Sequence changes in a nanobody against a DUF721 protein

The target, a DUF721 domain-containing protein from Bacteroidales: MKRFNTEGISDILGKFLREEGLEIPLLEHRALRAWPEVMGQAIARYTSDLRIRNGILYVKVSSAPLRQNLQMAHKSIADKINNHVGSHVLTDVRMV

The starting nanobody: EVQLVESGGGLVQAGGSLRLSCVASGIDSRLPALAWYRQPPGNERDWVATILKSFIFLADSVKGRFTVSRDNAKNTLYLQMNSLEPEDTATYYCWDIINSIWGQGTLVTVSS

Predicted structure:
């Protein structure tokens, strides 16, 4: 699938993906790729095993204090990822 | 080998303001995850605020009165405390969440 400009062609592609049942997997892929951009590389370095299930992004965090603090930010992180993707992909983020 | 040094504490009357500083030094002292805690006399440390990259979270007890900011060029985290109350009397600590490093603390005393 070729990349297109952002406005008219993106809308057409979005409609096509919704009709074919592919929009959610694409949006989830974009959300996973957004994690290091939203959180920055220093924090992302301590995270792994990112997966989305039922609109919830699960992130394994190797530092227990960081995990607890990221969990406090879970709704804000979900909002920032959704804004980055341009769609309401995530309802929540969970740190494990 | 990061070190954190707090400053700016002191004696202030209720309703007053103080700005606390936490200066990070040492190798790789640009810290993405920092927190403010406070320990009232005779009590355990209480969470005050956290900064994670650009996300700022405040304890409900200080919302609207305290704000957090930082100056990356100076590797300094700030806690601006306004409308201080005697219940805010505590030693305030800066904490590097990832490396589990505490500063030495700075005493804030709020008199009525």
């Amino acid at each position: 699938m070729k990349r297109f400009n952002t406005e008219g062609i993106s809308d057409i592609l979005g409609k096509f993906l919704r009709e074919e049942g592919l929009e959610i997997p694409l949006l989830e892929h974009r959300a996973l790729r957004a994690w290091p951009e939203v959180m920055g590389q220093a924090i992302a370095r301590y995270t792994s095993d990112l997966r989305i299930r039922n609109g919830i992004l699960y992130v394994k965090v190797s530092s227990a204090p960081l995990r607890q603090n990221l969990q406090m930010a879970h709704k804000s992180i979900a909002d920032k990822i959704n804004n980055h993707v341009g769609s309401h992909v995530l309802t929540d983020v969970r740190m494990v | 080998e990061v070190q954190l040094v707090e400053s700016g504490g002191g004696l202030v009357q209720a309703g007053g303001s103080l700005r606390l500083s936490c200066v990070a030094s040492g190798i790789d002292s640009r810290l993405p995850a920092l927190a403010w805690y406070r320990q009232p006399p005779g009590n355990e440390r209480d969470w005050v605020a956290t900064i994670l990259k650009s996300f700022i979270f405040l304890a409900d007890s200080v919302k609207g009165r305290f704000t957090v900011s930082r100056d990356n060029a100076k590797n300094t985290l700030y806690l601006q405390m306004n409308s201080l109350e005697p219940e805010d009397t505590a030693t305030y600590y800066c904490w590097d969440i990832i490396n589990s490093i505490w500063g030495q603390g700075t005493l804030v005393t709020v008199s009525s």

The site is largely helical, spanning target residues E37 to Y46 and S63 to K80. It offers hydrophobic side chains such as M39, I43, L66 and L70 alongside polar N69 and positively charged R45 and K80. The nanobody meets it with all three CDR loops and framework residue W47. Numbering runs sequentially along each chain, without an antibody scheme.

All structures and binding outcomes here are computed, not measured. Every mutation is in the nanobody, and each variant is built on and compared with the best design so far, the incumbent.

S54 in CDR2 only grazes the target's K80. What does S54D do?

Result: The variant is predicted to bind more tightly and becomes the incumbent. D54 also only grazes K80, but a negative charge near that lysine is plausibly favorable. Next door, nanobody K53 gains packing on target V38 and loses its hydrogen bond to the backbone of target E37.

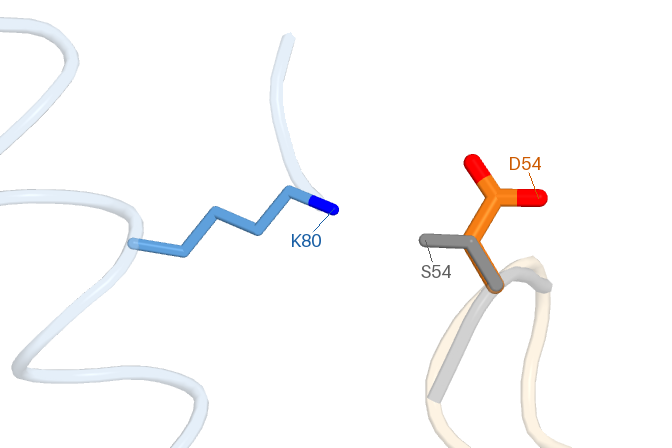
S54D beside target K80, with the old side chain gray, the new one orange and target residues blue. Each close-up shows one of several predicted models, with close polar atoms joined by dashes; only those that persist from model to model count as bonds in the text.

K53 in CDR2 hydrogen-bonds to the backbone of target V38 and lies against V38, M39 and G40. I97 in CDR3 rests on target P65 and N69. How does K53S with I97V fare?

Result: The modelled interface deteriorates sharply, and no reliable binding arrangement emerges. Both side chains get shorter, which probably costs contact in both loops, but their effects cannot be separated.

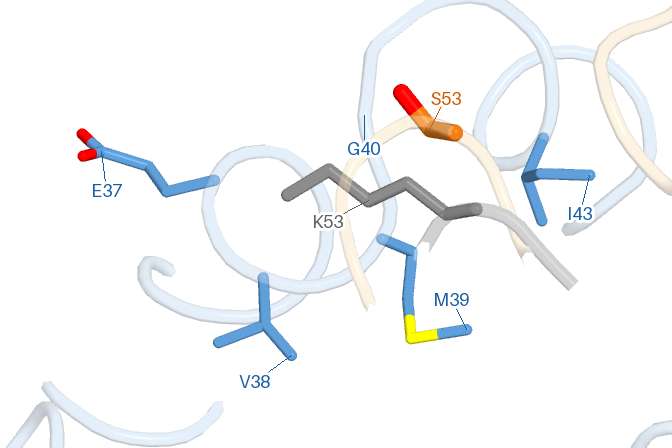
K53S with target E37, V38, M39, G40 and I43.

S100 in CDR3 makes marginal contact with target P65. What follows from S100Q?

Result: This mutation is expected to enhance affinity and is carried forward. Q100 packs against P65, probably because glutamine reaches farther than serine. The gain comes even though nanobody T50 loses its hydrogen bond to target N69 and nanobody F57 loses its packing on target S76.

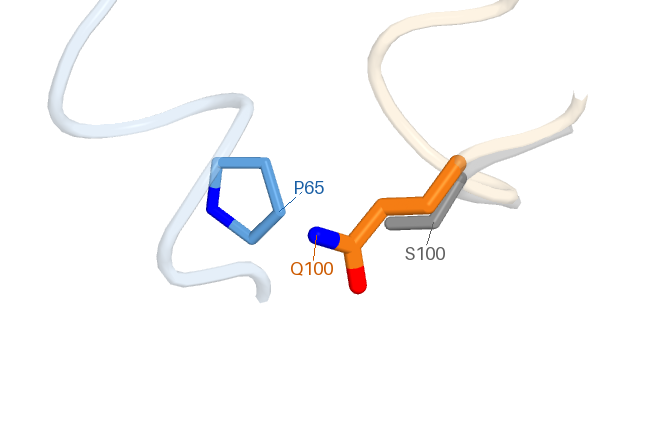
S100Q beside target P65.

P32 in CDR1 sits against target A42 and I43. What is the effect of P32D?

Result: It is predicted to be neutral, so the incumbent stays. D32 touches the same residues, suggesting that the proline ring is dispensable. Nanobody T50 regains its hydrogen bond to target N69, while nanobody K53 loses both its hydrogen bond and its packing with target V38.

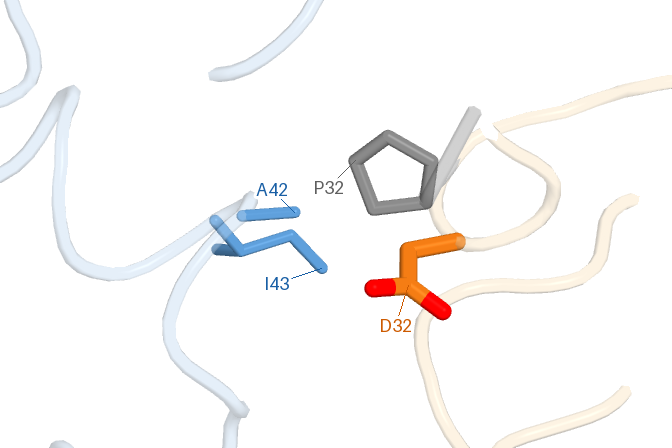
P32D with target A42 and I43.

I56 in CDR2 has no consistent target contact, while I98 in CDR3 packs against target Y46 and L66. What happens with I56T and I98L together?

Result: The pair is predicted to bind much more weakly. L98 keeps the same partners, and T56 brushes target K80. Nanobody L52 shifts from target N69 and L70 to I43, which nanobody P32 leaves. Hydrogen bonds gained by nanobody T50 and K53 do not compensate. Disturbed central packing may be responsible, though neither mutation can be singled out.

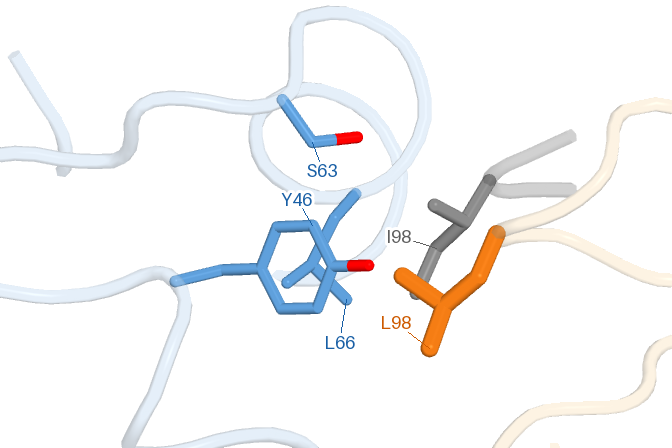
I98L with target Y46, S63 and L66.

I97 lies on target P65 and N69. How does the design respond to I97G?

Result: Affinity is expected to fall steeply, and the nanobody has no dependable modelled position on the target. Glycine removes the side chain and frees the backbone, so it likely both empties a packing site and loosens CDR3.

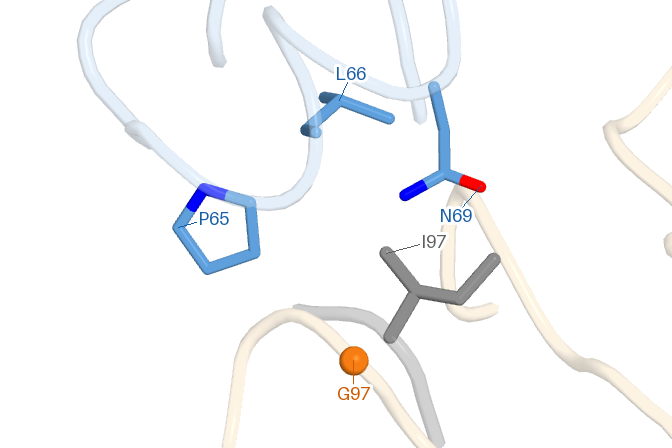
I97G overlaid on the incumbent's pose, with target P65, L66 and N69.

A33 in CDR1 lightly touches target L66. What does A33V bring?

Result: The mutation is predicted to be strongly deleterious. V33 packs on target I43, but nanobody P32 loses that same contact; elsewhere, nanobody F57 regains target S76. The branched valine seems to crowd its neighbor away from the surface.

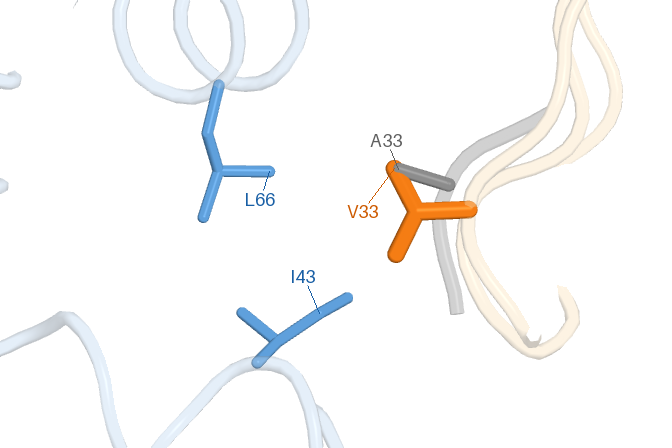
A33V with target I43 and L66.

N99 in CDR3 makes no lasting contact with the target. Does N99R matter?

Result: The variant is predicted to bind more weakly. R99 finds no steady partner either, so the contacts do not explain the loss.

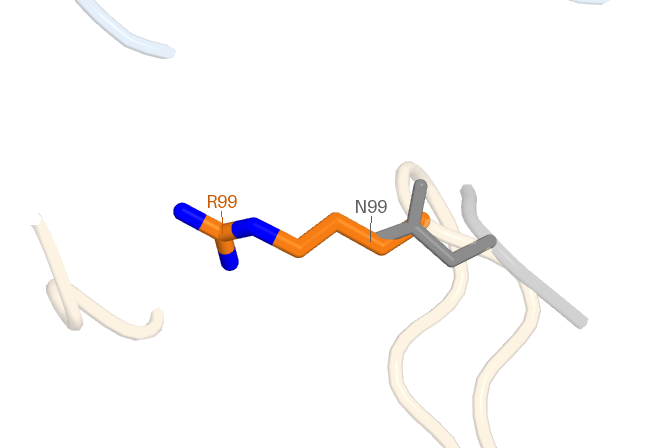
N99R, with no target residue close enough to be drawn.

D28 in CDR1 just reaches the target's R45. What comes of D28S?

Result: The modelled interface is about as good as before, and the incumbent is retained. S28 has no regular target contact. Although aspartate and arginine carry opposite charges, their glancing encounter apparently contributes little.

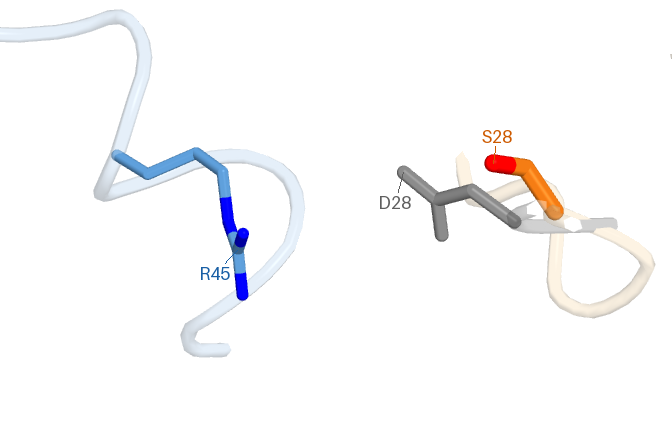
D28S near target R45.

I98 rests against target Y46 and L66. How does I98H compare?

Result: A large drop in affinity is expected, with no trustworthy pose for the complex. Histidine's flat, polar ring is probably a poor substitute for an aliphatic side chain on this hydrophobic patch.

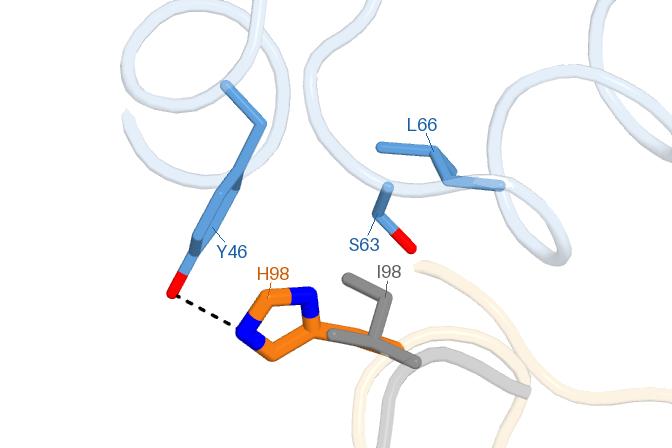
I98H with target Y46, S63 and L66.

With A33 skimming target L66 and I98 packed on target Y46 and L66, what do A33V and I98L do in combination?

Result: The modelled interface deteriorates greatly. V33 contacts target I43 and L66, L98 retains Y46 and L66, and nanobody P32 again loses I43. Nanobody T50 and F57 recover their contacts with target N69 and S76, to no avail. A33V alone already causes a large predicted loss, so the part played by I98L remains uncertain.

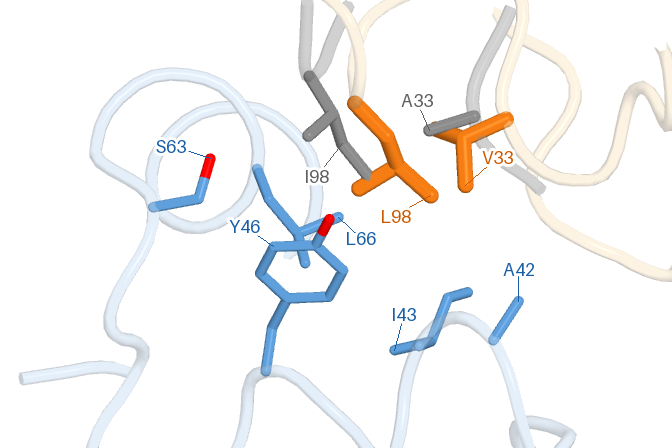
A33V and I98L with target A42, I43, Y46, S63 and L66.

D28 is still at the fringe of target R45. What about D28G?

Result: Predicted affinity is essentially unchanged, and the mutation is not kept. G28 makes no steady target contact. Since serine and glycine both serve about as well as aspartate, this side chain appears to matter little.

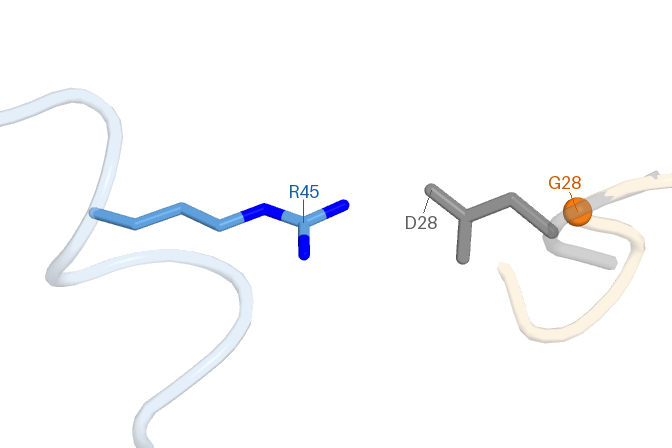
D28G near target R45.

In CDR2, F55 nestles among target V38, M39, S76, I77 and K80, and F57 lies on target A73. What is the outcome of F55Y with F57I?

Result: Binding is predicted to be far weaker. Y55 hydrogen-bonds to the backbone of target V38 but no longer packs on V38 or S76. I57 touches target M72 and A73, and nanobody T50 gains packing and a hydrogen bond with target N69. The added hydroxyl may unseat the ring from a largely nonpolar hollow, but losing the aromatic ring at 57 could also be responsible.

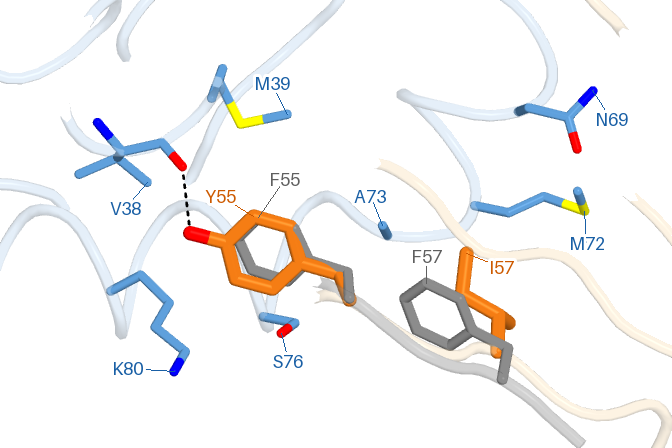
F55Y and F57I with target V38, M39, N69, M72, A73, S76 and K80.

P32 contacts target A42 and I43, whereas L58 in CDR2 has no stable target contact. How does P32D fare together with L58Y?

Result: The modelled interface improves, and both mutations enter the incumbent. D32 keeps A42 and I43, while Y58 stays clear of the target. Nanobody R30 now packs on target A42, nanobody L52 adds target I43, and nanobody T50 hydrogen-bonds to target N69, though nanobody K53 lets go of target V38. P32D alone is predicted to be neutral, which points to L58Y or to the combination, perhaps acting through loop shape.

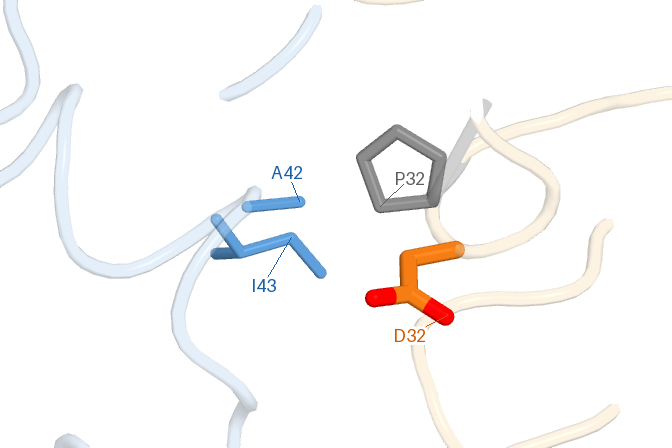
P32D with target A42 and I43.

In this incumbent, A33 lightly touches target I43 and L66. What does A33V do next to D32?

Result: It is expected to reduce affinity and is left out. V33 packs on I43, but nanobody D32 loses target A42 and I43, and nanobody L52 loses I43 too. With either proline or aspartate at 32, valine appears to gain its contact at its neighbors' expense.

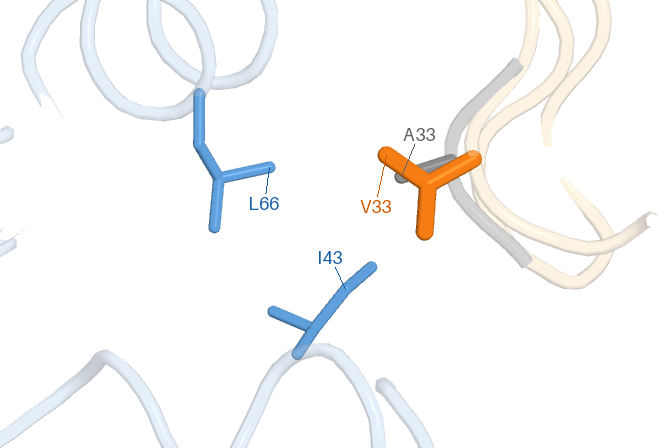
A33V with target I43 and L66.

L52 in CDR2 packs against target I43, N69 and L70. What does L52H do?

Result: The change is predicted to be severely deleterious, leaving no credible modelled complex. Leucine bridges hydrophobic residues from both stretches of the site, and a rigid, polar histidine probably cannot fill that space as well.

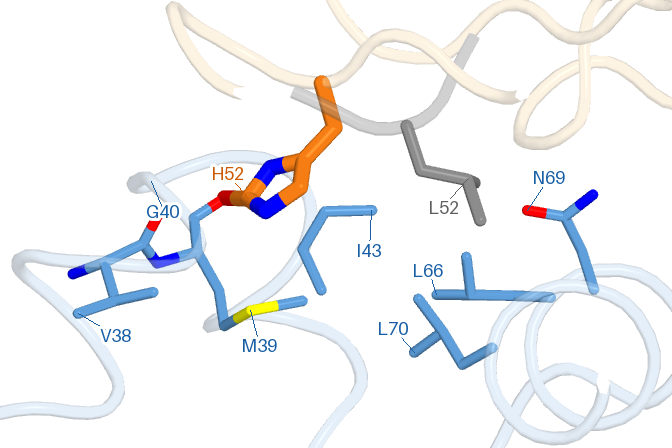
L52H with target V38, M39, G40, I43, L66, N69 and L70.

The best design overall carries P32D, S54D, L58Y and S100Q. It is predicted to bind much more tightly than the starting nanobody, with moderate confidence in the modelled interface.

Its sequence: EVQLVESGGGLVQAGGSLRLSCVASGIDSRLDALAWYRQPPGNERDWVATILKDFIFYADSVKGRFTVSRDNAKNTLYLQMNSLEPEDTATYYCWDIINQIWGQGTLVTVSS

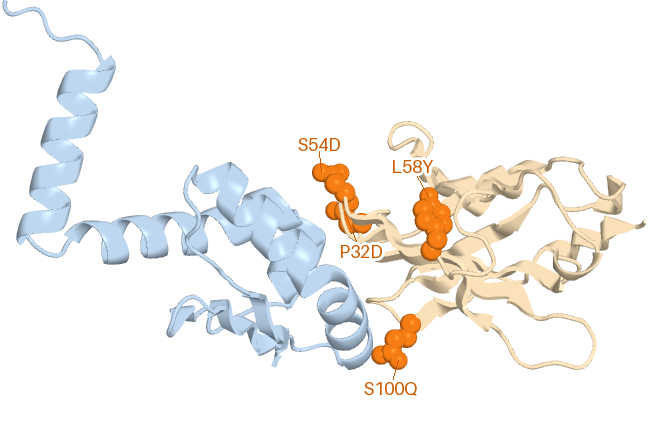
The whole final complex, with the target pale blue, the nanobody pale orange and side chains that differ from the start as orange spheres.

For this target, the predictions favor a hydrophobic center with well-fitted side chains. That means nanobody L52 against target I43, N69 and L70, I97 against target P65, L66 and N69, and I98 against target Y46 and L66. Nanobody F55 and F57 are best retained over the surface from target M72 to K80, as is the long K53 over target M39 and G40, although these were changed only in pairs. Nanobody W47 and W95 cover target M72 and P65, but were never varied.

At the rim, the predictions favor aspartate at nanobody position 54, which forms a salt bridge with target K80 in the final model, and glutamine at 100 to reach target P65. Tyrosine at 58 is favored together with aspartate at 32, while position 28 tolerates serine or glycine.

The changes to avoid in the nanobody are histidine at 52 or 98, glycine at 97, arginine at 99 and valine at 33, where small alanine seems to leave room for its neighbors. An added hydrogen bond is a poor guide by itself, since the one from nanobody T50 to target N69 appears in variants with both higher and much lower predicted affinity.